User: The target is a putative snRNP Sm-like protein: MQKPLTVLNQTINRPVIVELKAGREYRGILDGYDPHMNLVLKNAEELVNNEVVRKLDLTIVRGDNVIYISP

The starting nanobody, numbered sequentially along its chain, is: QLQLVESGGGLVQAGGSLRLSCTASGSPGDMGWFRQGPGKEREFVAYISDDGDYAYYADSVKGRFTISRDNAKNTLYLQMNSLKSEDTAVYYCAAADPDDPVVDVWGKGTRVTVSS

Expert: All structures and outcomes here come from computational predictions, not measurements.

User: What does Y54→S/Y56→F/D100→F do to the nanobody?

Expert: Predicted affinity falls. Originally, binder Y54 hydrogen-bonds to target D34, Y56 to the backbone of target Y33, and D100 forms a salt bridge with target R54. The variant cannot be placed reliably, but removing those polar groups together is a plausible cause.

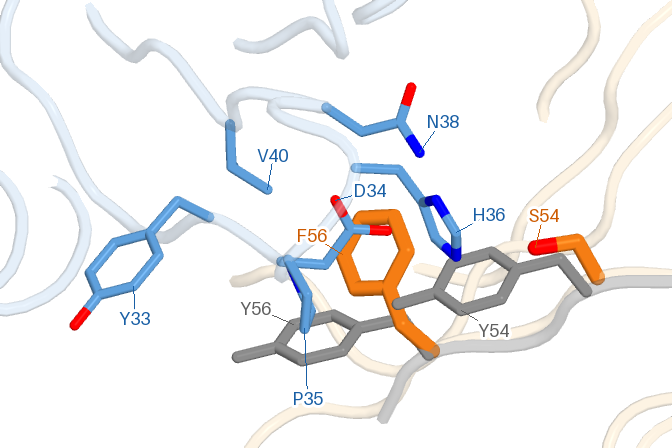
Y56→F and Y54→S near target Y33, D34 and H36, with old side chains gray, new ones orange and target residues blue. Here and below, any dashes link polar atoms that lie close in one sampled model; only those that persist from model to model count as bonds in the text.

User: And M31→A/Y54→T/P101→F/V103→I?

Expert: It ranks lower than the start, with no dependable model of the complex. Binder M31 has no stable target contact, but Y54 lies against target D34 and H36, P101 against target L20, R24 and N65, and the V103 backbone bonds to target T59 and I60. No single swap can be blamed.

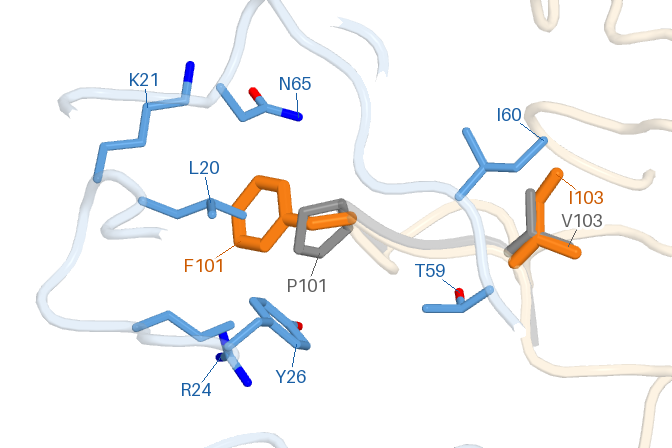
P101→F and V103→I beside target L20, R24, T59 and I60.

User: How does Y47→N/Y54→K/D100→W fare?

Expert: The set is predicted to be damaging. It removes the rings resting on target N38, I60, D34 and H36, along with the acid paired with target R54. Lysine could in principle pair with target D34, but the variant's position is too uncertain to tell.

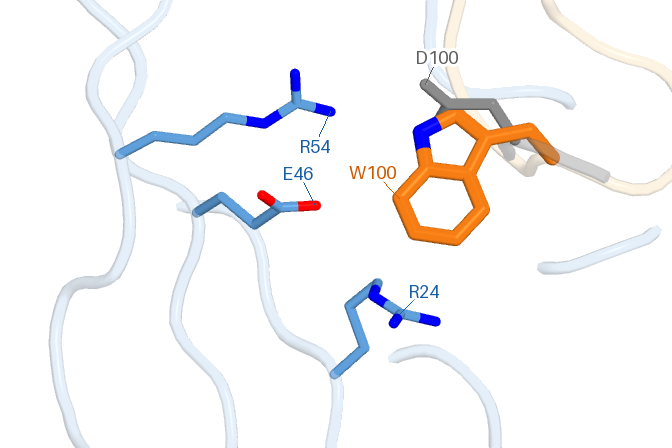
D100→W near target R24, E46 and R54.

User: What about Y47→G/P101→E/D104→A?

Expert: This is predicted to be tolerated, ranking about level, so the start remains the current lead. Glycine gives up packing against target N38 and I60, glutamate keeps only proline's contact with target L20, and alanine loses the salt bridge to target R54. Binder Y54 gains a hydrogen bond to target H36, but the contacts do not really explain why so much loss costs so little.

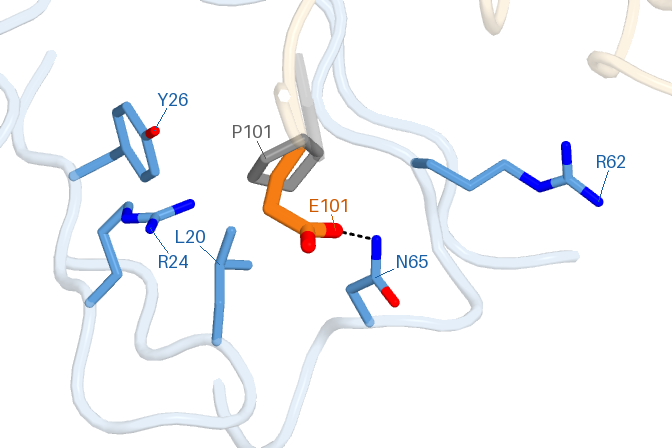
P101→E among target L20, R24, R62 and N65.

User: What happens with D100→Q/V102→Q/D104→N?

Expert: The variant ranks lower, and its binding mode is unresolved. Both binder acids that pair with target R54 become neutral, while V102, which nestles against target Y26 and V61, turns polar. Lost charge attraction or poorer hydrophobic packing could be responsible.

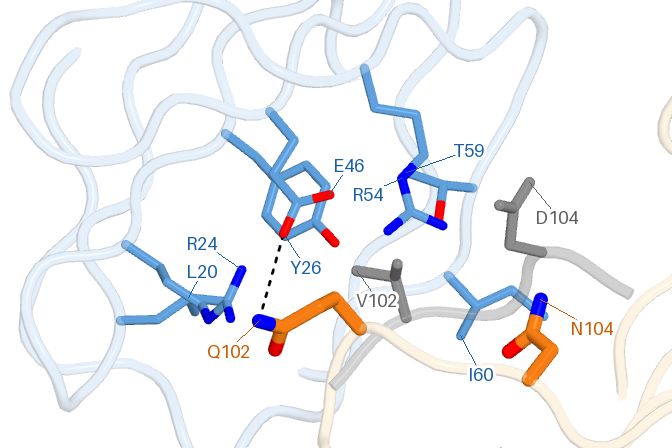
V102→Q and D104→N near target Y26 and R54.

User: And D104→Y alone?

Expert: Predicted affinity falls, and no reliable complex emerges. Binder D104 pairs with target R54 and touches target L56. Since alanine here is tolerated alongside other swaps, tyrosine's bulk seems a likelier problem than the missing charge.

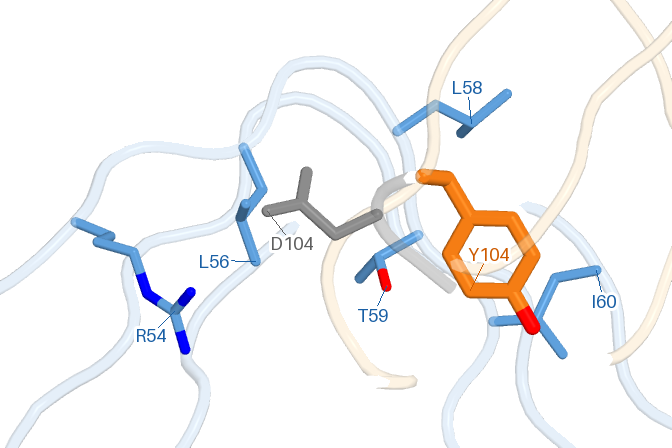
D104→Y beside target R54, L56 and L58.

User: What does G29→S/D30→Y do?

Expert: Predicted affinity rises, making this the current lead. Serine hydrogen-bonds to target R62, where glycine makes no lasting contact. Tyrosine gives up aspartate's salt bridge to that arginine but still lies against it, and adds packing and a hydrogen bond with target N38. Binder Y47 also gains a bond to target D34. The wider polar network may help, though neither swap is isolated.

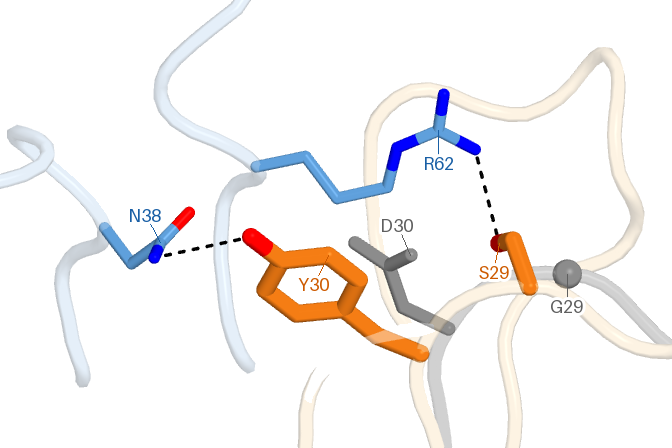
D30→Y and G29→S with target N38 and R62.

User: How does S29→G/D100→E/V103→I compare?

Expert: It ranks lower than the current lead. Glycine loses the hydrogen bond to target R62. The longer glutamate pairs with target R24 as well as R54, but approaches the like-charged target E46 and lacks aspartate's backbone bond to R62. Isoleucine keeps valine's contacts, so the lost bonds or the repulsion may be the cost.

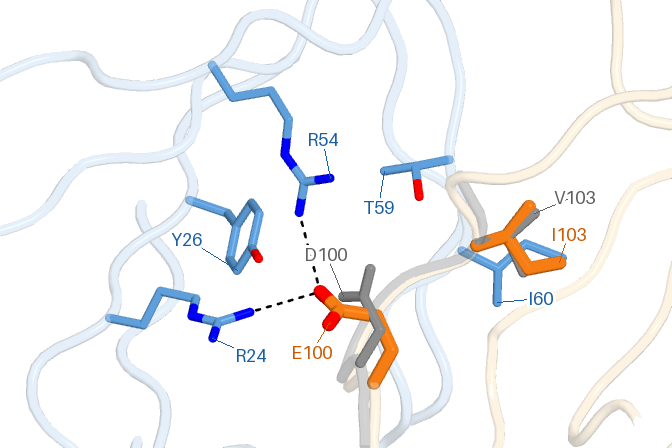
V103→I and D100→E near target R24, R54, T59 and I60.

User: And P98→E/P101→A/V103→L?

Expert: Together they are predicted to be damaging. Binder position 98 loses its backbone hydrogen bond to target R62. Alanine keeps its own backbone bond there but trades packing against target L20 and R24 for N65, while leucine preserves valine's contacts. Removing two prolines may also loosen the loop.

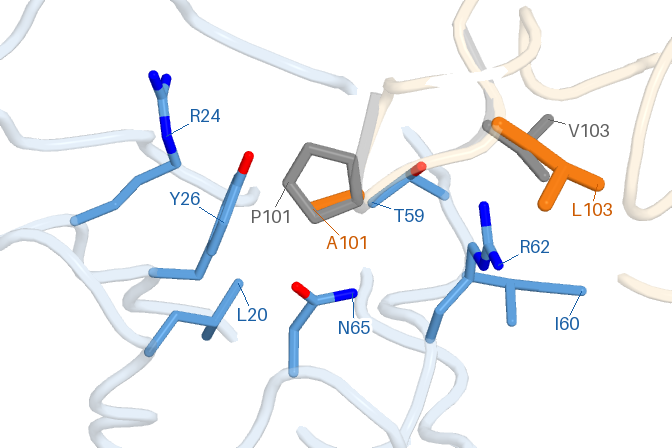
P101→A and V103→L near target L20, R24, I60 and R62.

User: What about A96→M?

Expert: That swap is predicted to be advantageous and joins the current lead. Alanine makes no consistent contact, whereas methionine reaches target I60 and R62. Its flexible, nonpolar chain probably fills space beside the isoleucine and the arginine's hydrocarbon stem. Target R62 also gains a salt bridge with binder D50 and loses its bond to binder S29.

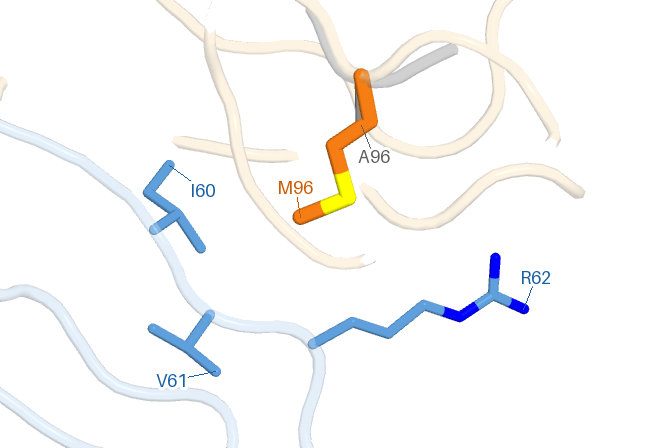
A96→M beside target I60, V61 and R62.

User: What comes of S29→D/Y47→M/V102→W?

Expert: Predicted affinity falls sharply, leaving no trustworthy placement. In the current lead, S29 only grazes target R62, Y47 bonds to target D34 and rests on N38 and I60, and V102 sits among target Y26, L56 and V61. Tryptophan may be too large there, although the other swaps could contribute.

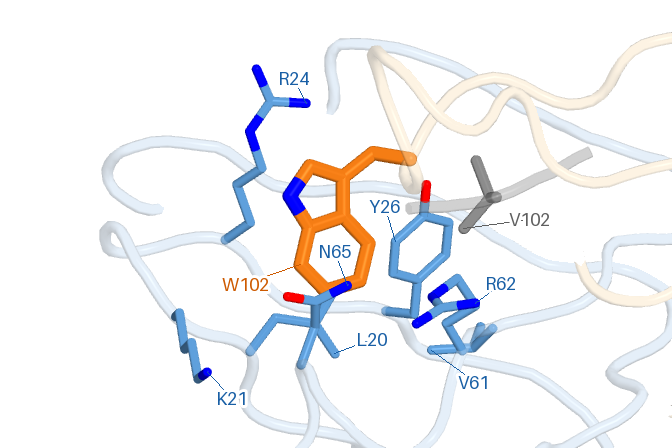
V102→W among target L20, Y26 and V61.

User: And Y30→V/Y47→Q/Y56→L?

Expert: This ranks far lower. The three binder tyrosines cover target Y33, D34, N38, I60 and R62, with hydrogen bonds to D34 and the Y33 backbone. The new contacts cannot be read with confidence, but smaller side chains may leave too much of that surface uncovered.

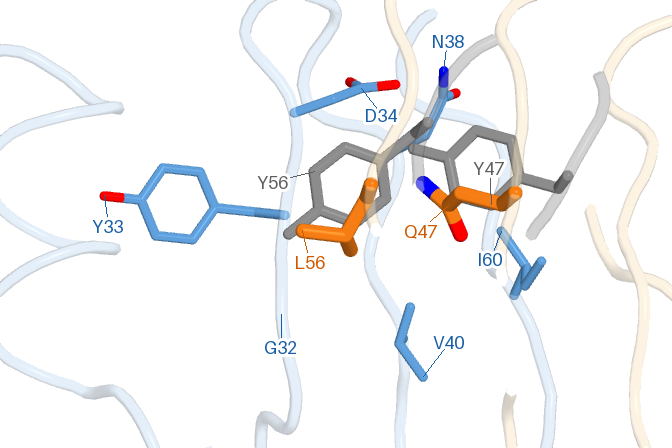
Y47→Q and Y56→L near target Y33, D34, N38 and I60.

User: How about D50→W/P101→V/V103→H?

Expert: The combination is predicted to be severely damaging, with no settled arrangement on the target. It removes a salt bridge to target R62 and alters both residues that pair backbone to backbone with target I60 and R62. Disturbing that pairing is one possible explanation.

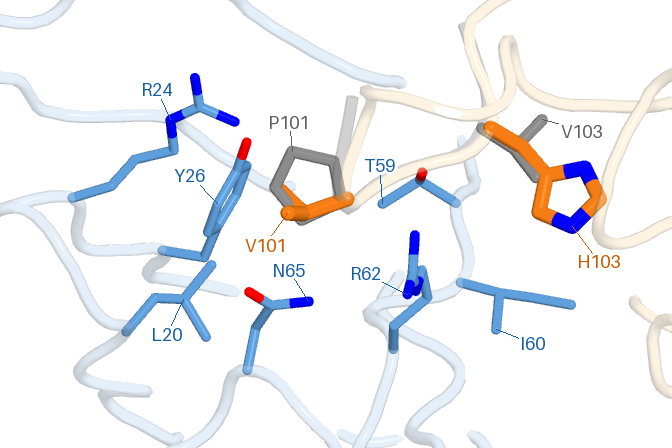
P101→V and V103→H beside target L20, T59, I60 and R62.

User: What does Y30→D/S49→N/V103→L give?

Expert: It ranks higher, and all three swaps enter the current lead. The restored aspartate only brushes target R62, giving up tyrosine's packing there and on target N38. Binder position 49 stays off the target, and leucine keeps valine's backbone bonds to target T59 and I60. Leucine may fit I60 more snugly, but the contacts do not explain the gain, especially as binder Y47 loses its hydrogen bond and D50 its salt bridge.

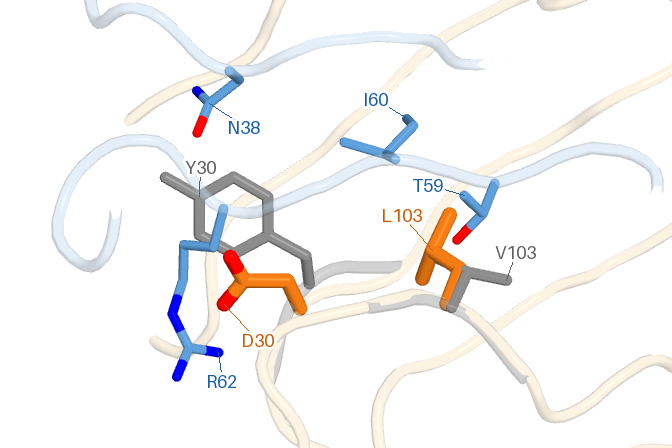
V103→L and Y30→D with target N38, T59, I60 and R62.

User: And Y47→I/Y56→L/D100→K/P101→E?

Expert: Predicted affinity falls steeply, and the complex is too uncertain to inspect. Lysine puts a positive charge where aspartate pairs with target R54, which could repel. The variant also replaces the rings touching target D34, P35, N38 and I60, and the proline against target L20 and R24, so the cause may be shared.

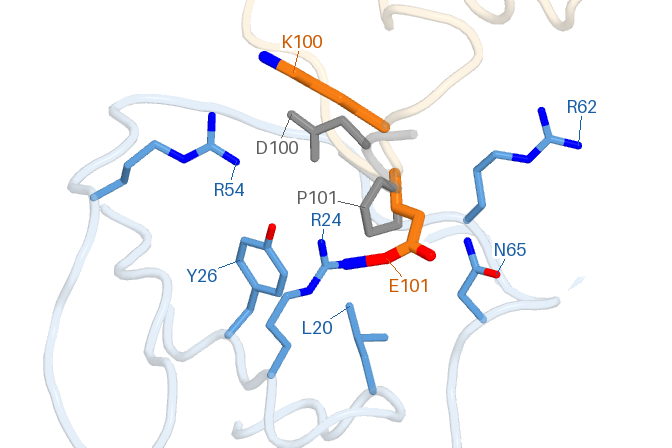
P101→E and D100→K near target L20, R24 and R54.

User: What does Y54→W do by itself?

Expert: It ranks far lower. Tyrosine hydrogen-bonds to target D34 and lies against both D34 and H36; tryptophan retains only the H36 contact. Farther away, binder P101 loses target L20, and V102 loses target L56 and V61. This suggests that the site suits tyrosine's size and hydroxyl, and that a larger ring shifts the wider interface.

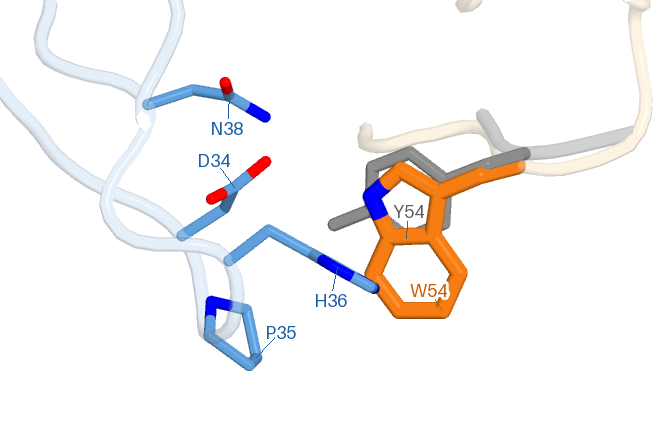
Y54→W beside target D34, P35 and H36.

User: How does P28→T/A55→T/D97→E/D104→S fare?

Expert: Predicted affinity rises, and this becomes the current lead. The first three positions make no sustained target contact before or after. Serine replaces the salt bridge to target R54 with a hydrogen bond and drops the contact with target L56, while binder W106 regains packing against target L58. A small polar residue evidently can serve at 104, but the gain belongs to the whole set.

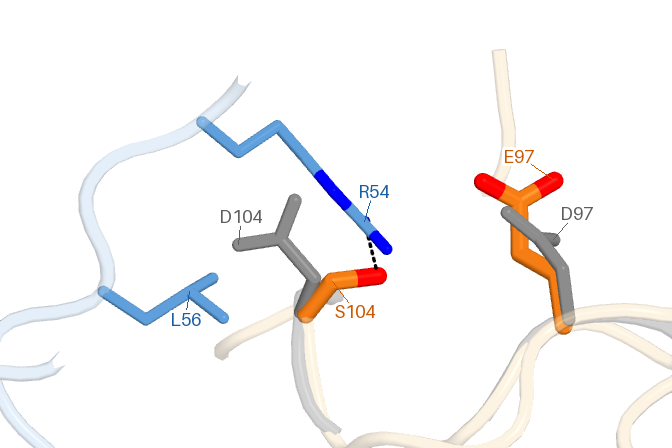
D104→S and D97→E shown with target R54 and L56.

User: What about Y54→W/L103→Y/S104→T?

Expert: These swaps are predicted to be highly damaging, and no credible bound structure results. Y54→W is already costly alone and may account for much of this. The effects of replacing leucine against target I60 and serine against target R54 cannot be separated from it.

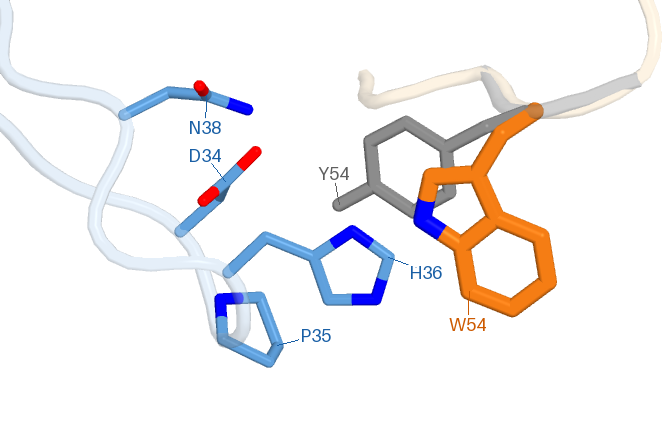
Y54→W near target D34 and H36, with the variant laid onto the earlier design's pose.

User: And D30→N/Y54→F/P101→N?

Expert: The variant ranks lower. Binder position 30 still just skims target R62. Phenylalanine keeps the packing against target D34 and H36 but lacks the hydroxyl that bonds to D34. Binder N101 trades target R24 for contacts with Y26 and R62 and a hydrogen bond to N65, while binder M96 loses target I60. The missing hydroxyl fits the other results at 54, though it is not isolated here.

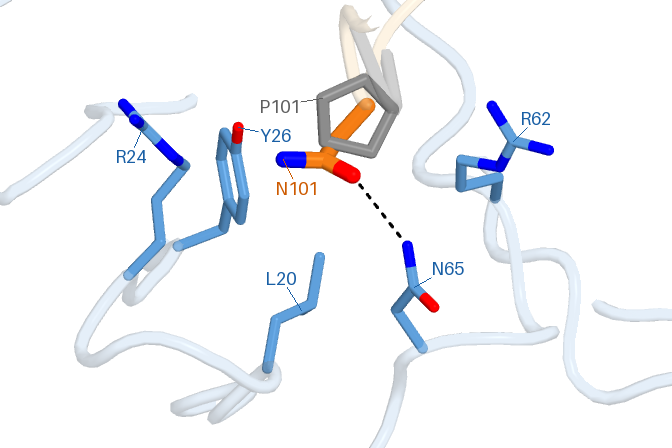
P101→N among target L20, R24, Y26, R62 and N65.

User: Which design is best overall?

Expert: The one carrying P28→T/G29→S/S49→N/A55→T/A96→M/D97→E/V103→L/D104→S, with position 30 back at aspartate. It ranks far higher than the start, and its interface is predicted with confidence.

Its sequence is: QLQLVESGGGLVQAGGSLRLSCTASGSTSDMGWFRQGPGKEREFVAYINDDGDYTYYADSVKGRFTISRDNAKNTLYLQMNSLKSEDTAVYYCAAMEPDDPVLSVWGKGTRVTVSS

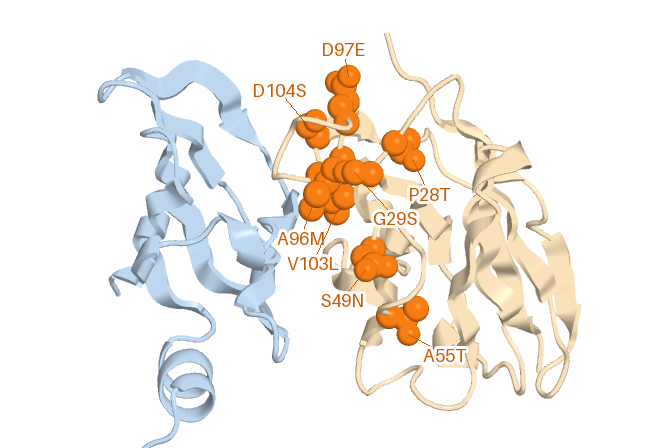
The whole final complex, with the target pale blue, the binder pale orange and side chains that differ from the start as orange spheres.

User: What does this target want from a binder?

Expert: The predictions favor hydrophobic cover over the target's strand residues V40, L58 and I60, supplied by binder F34, F44, Y47, M96, L103 and W106. Methionine at 96 is the only gain traced to a single swap. Binder P101 and L103 pair through their backbones with target R62 and I60, while compact V102 fits against target Y26 and V61.

They also favor tyrosine at binder 54, bonding to target D34 and touching H36, with binder Y56 against target D34 and P35. Target R54 is best met by aspartate at 100 and a small residue such as serine at 104. In the final model, D100 also pairs with target R24, and binder E41 with target K42.

The clearest things to avoid are tryptophan at 54 and tyrosine at 104, each predicted to be damaging alone. Every variant replacing binder Y54, Y56, D100 or V102, or putting an aromatic ring at 103, also ranks lower, although most of that evidence comes from combined swaps.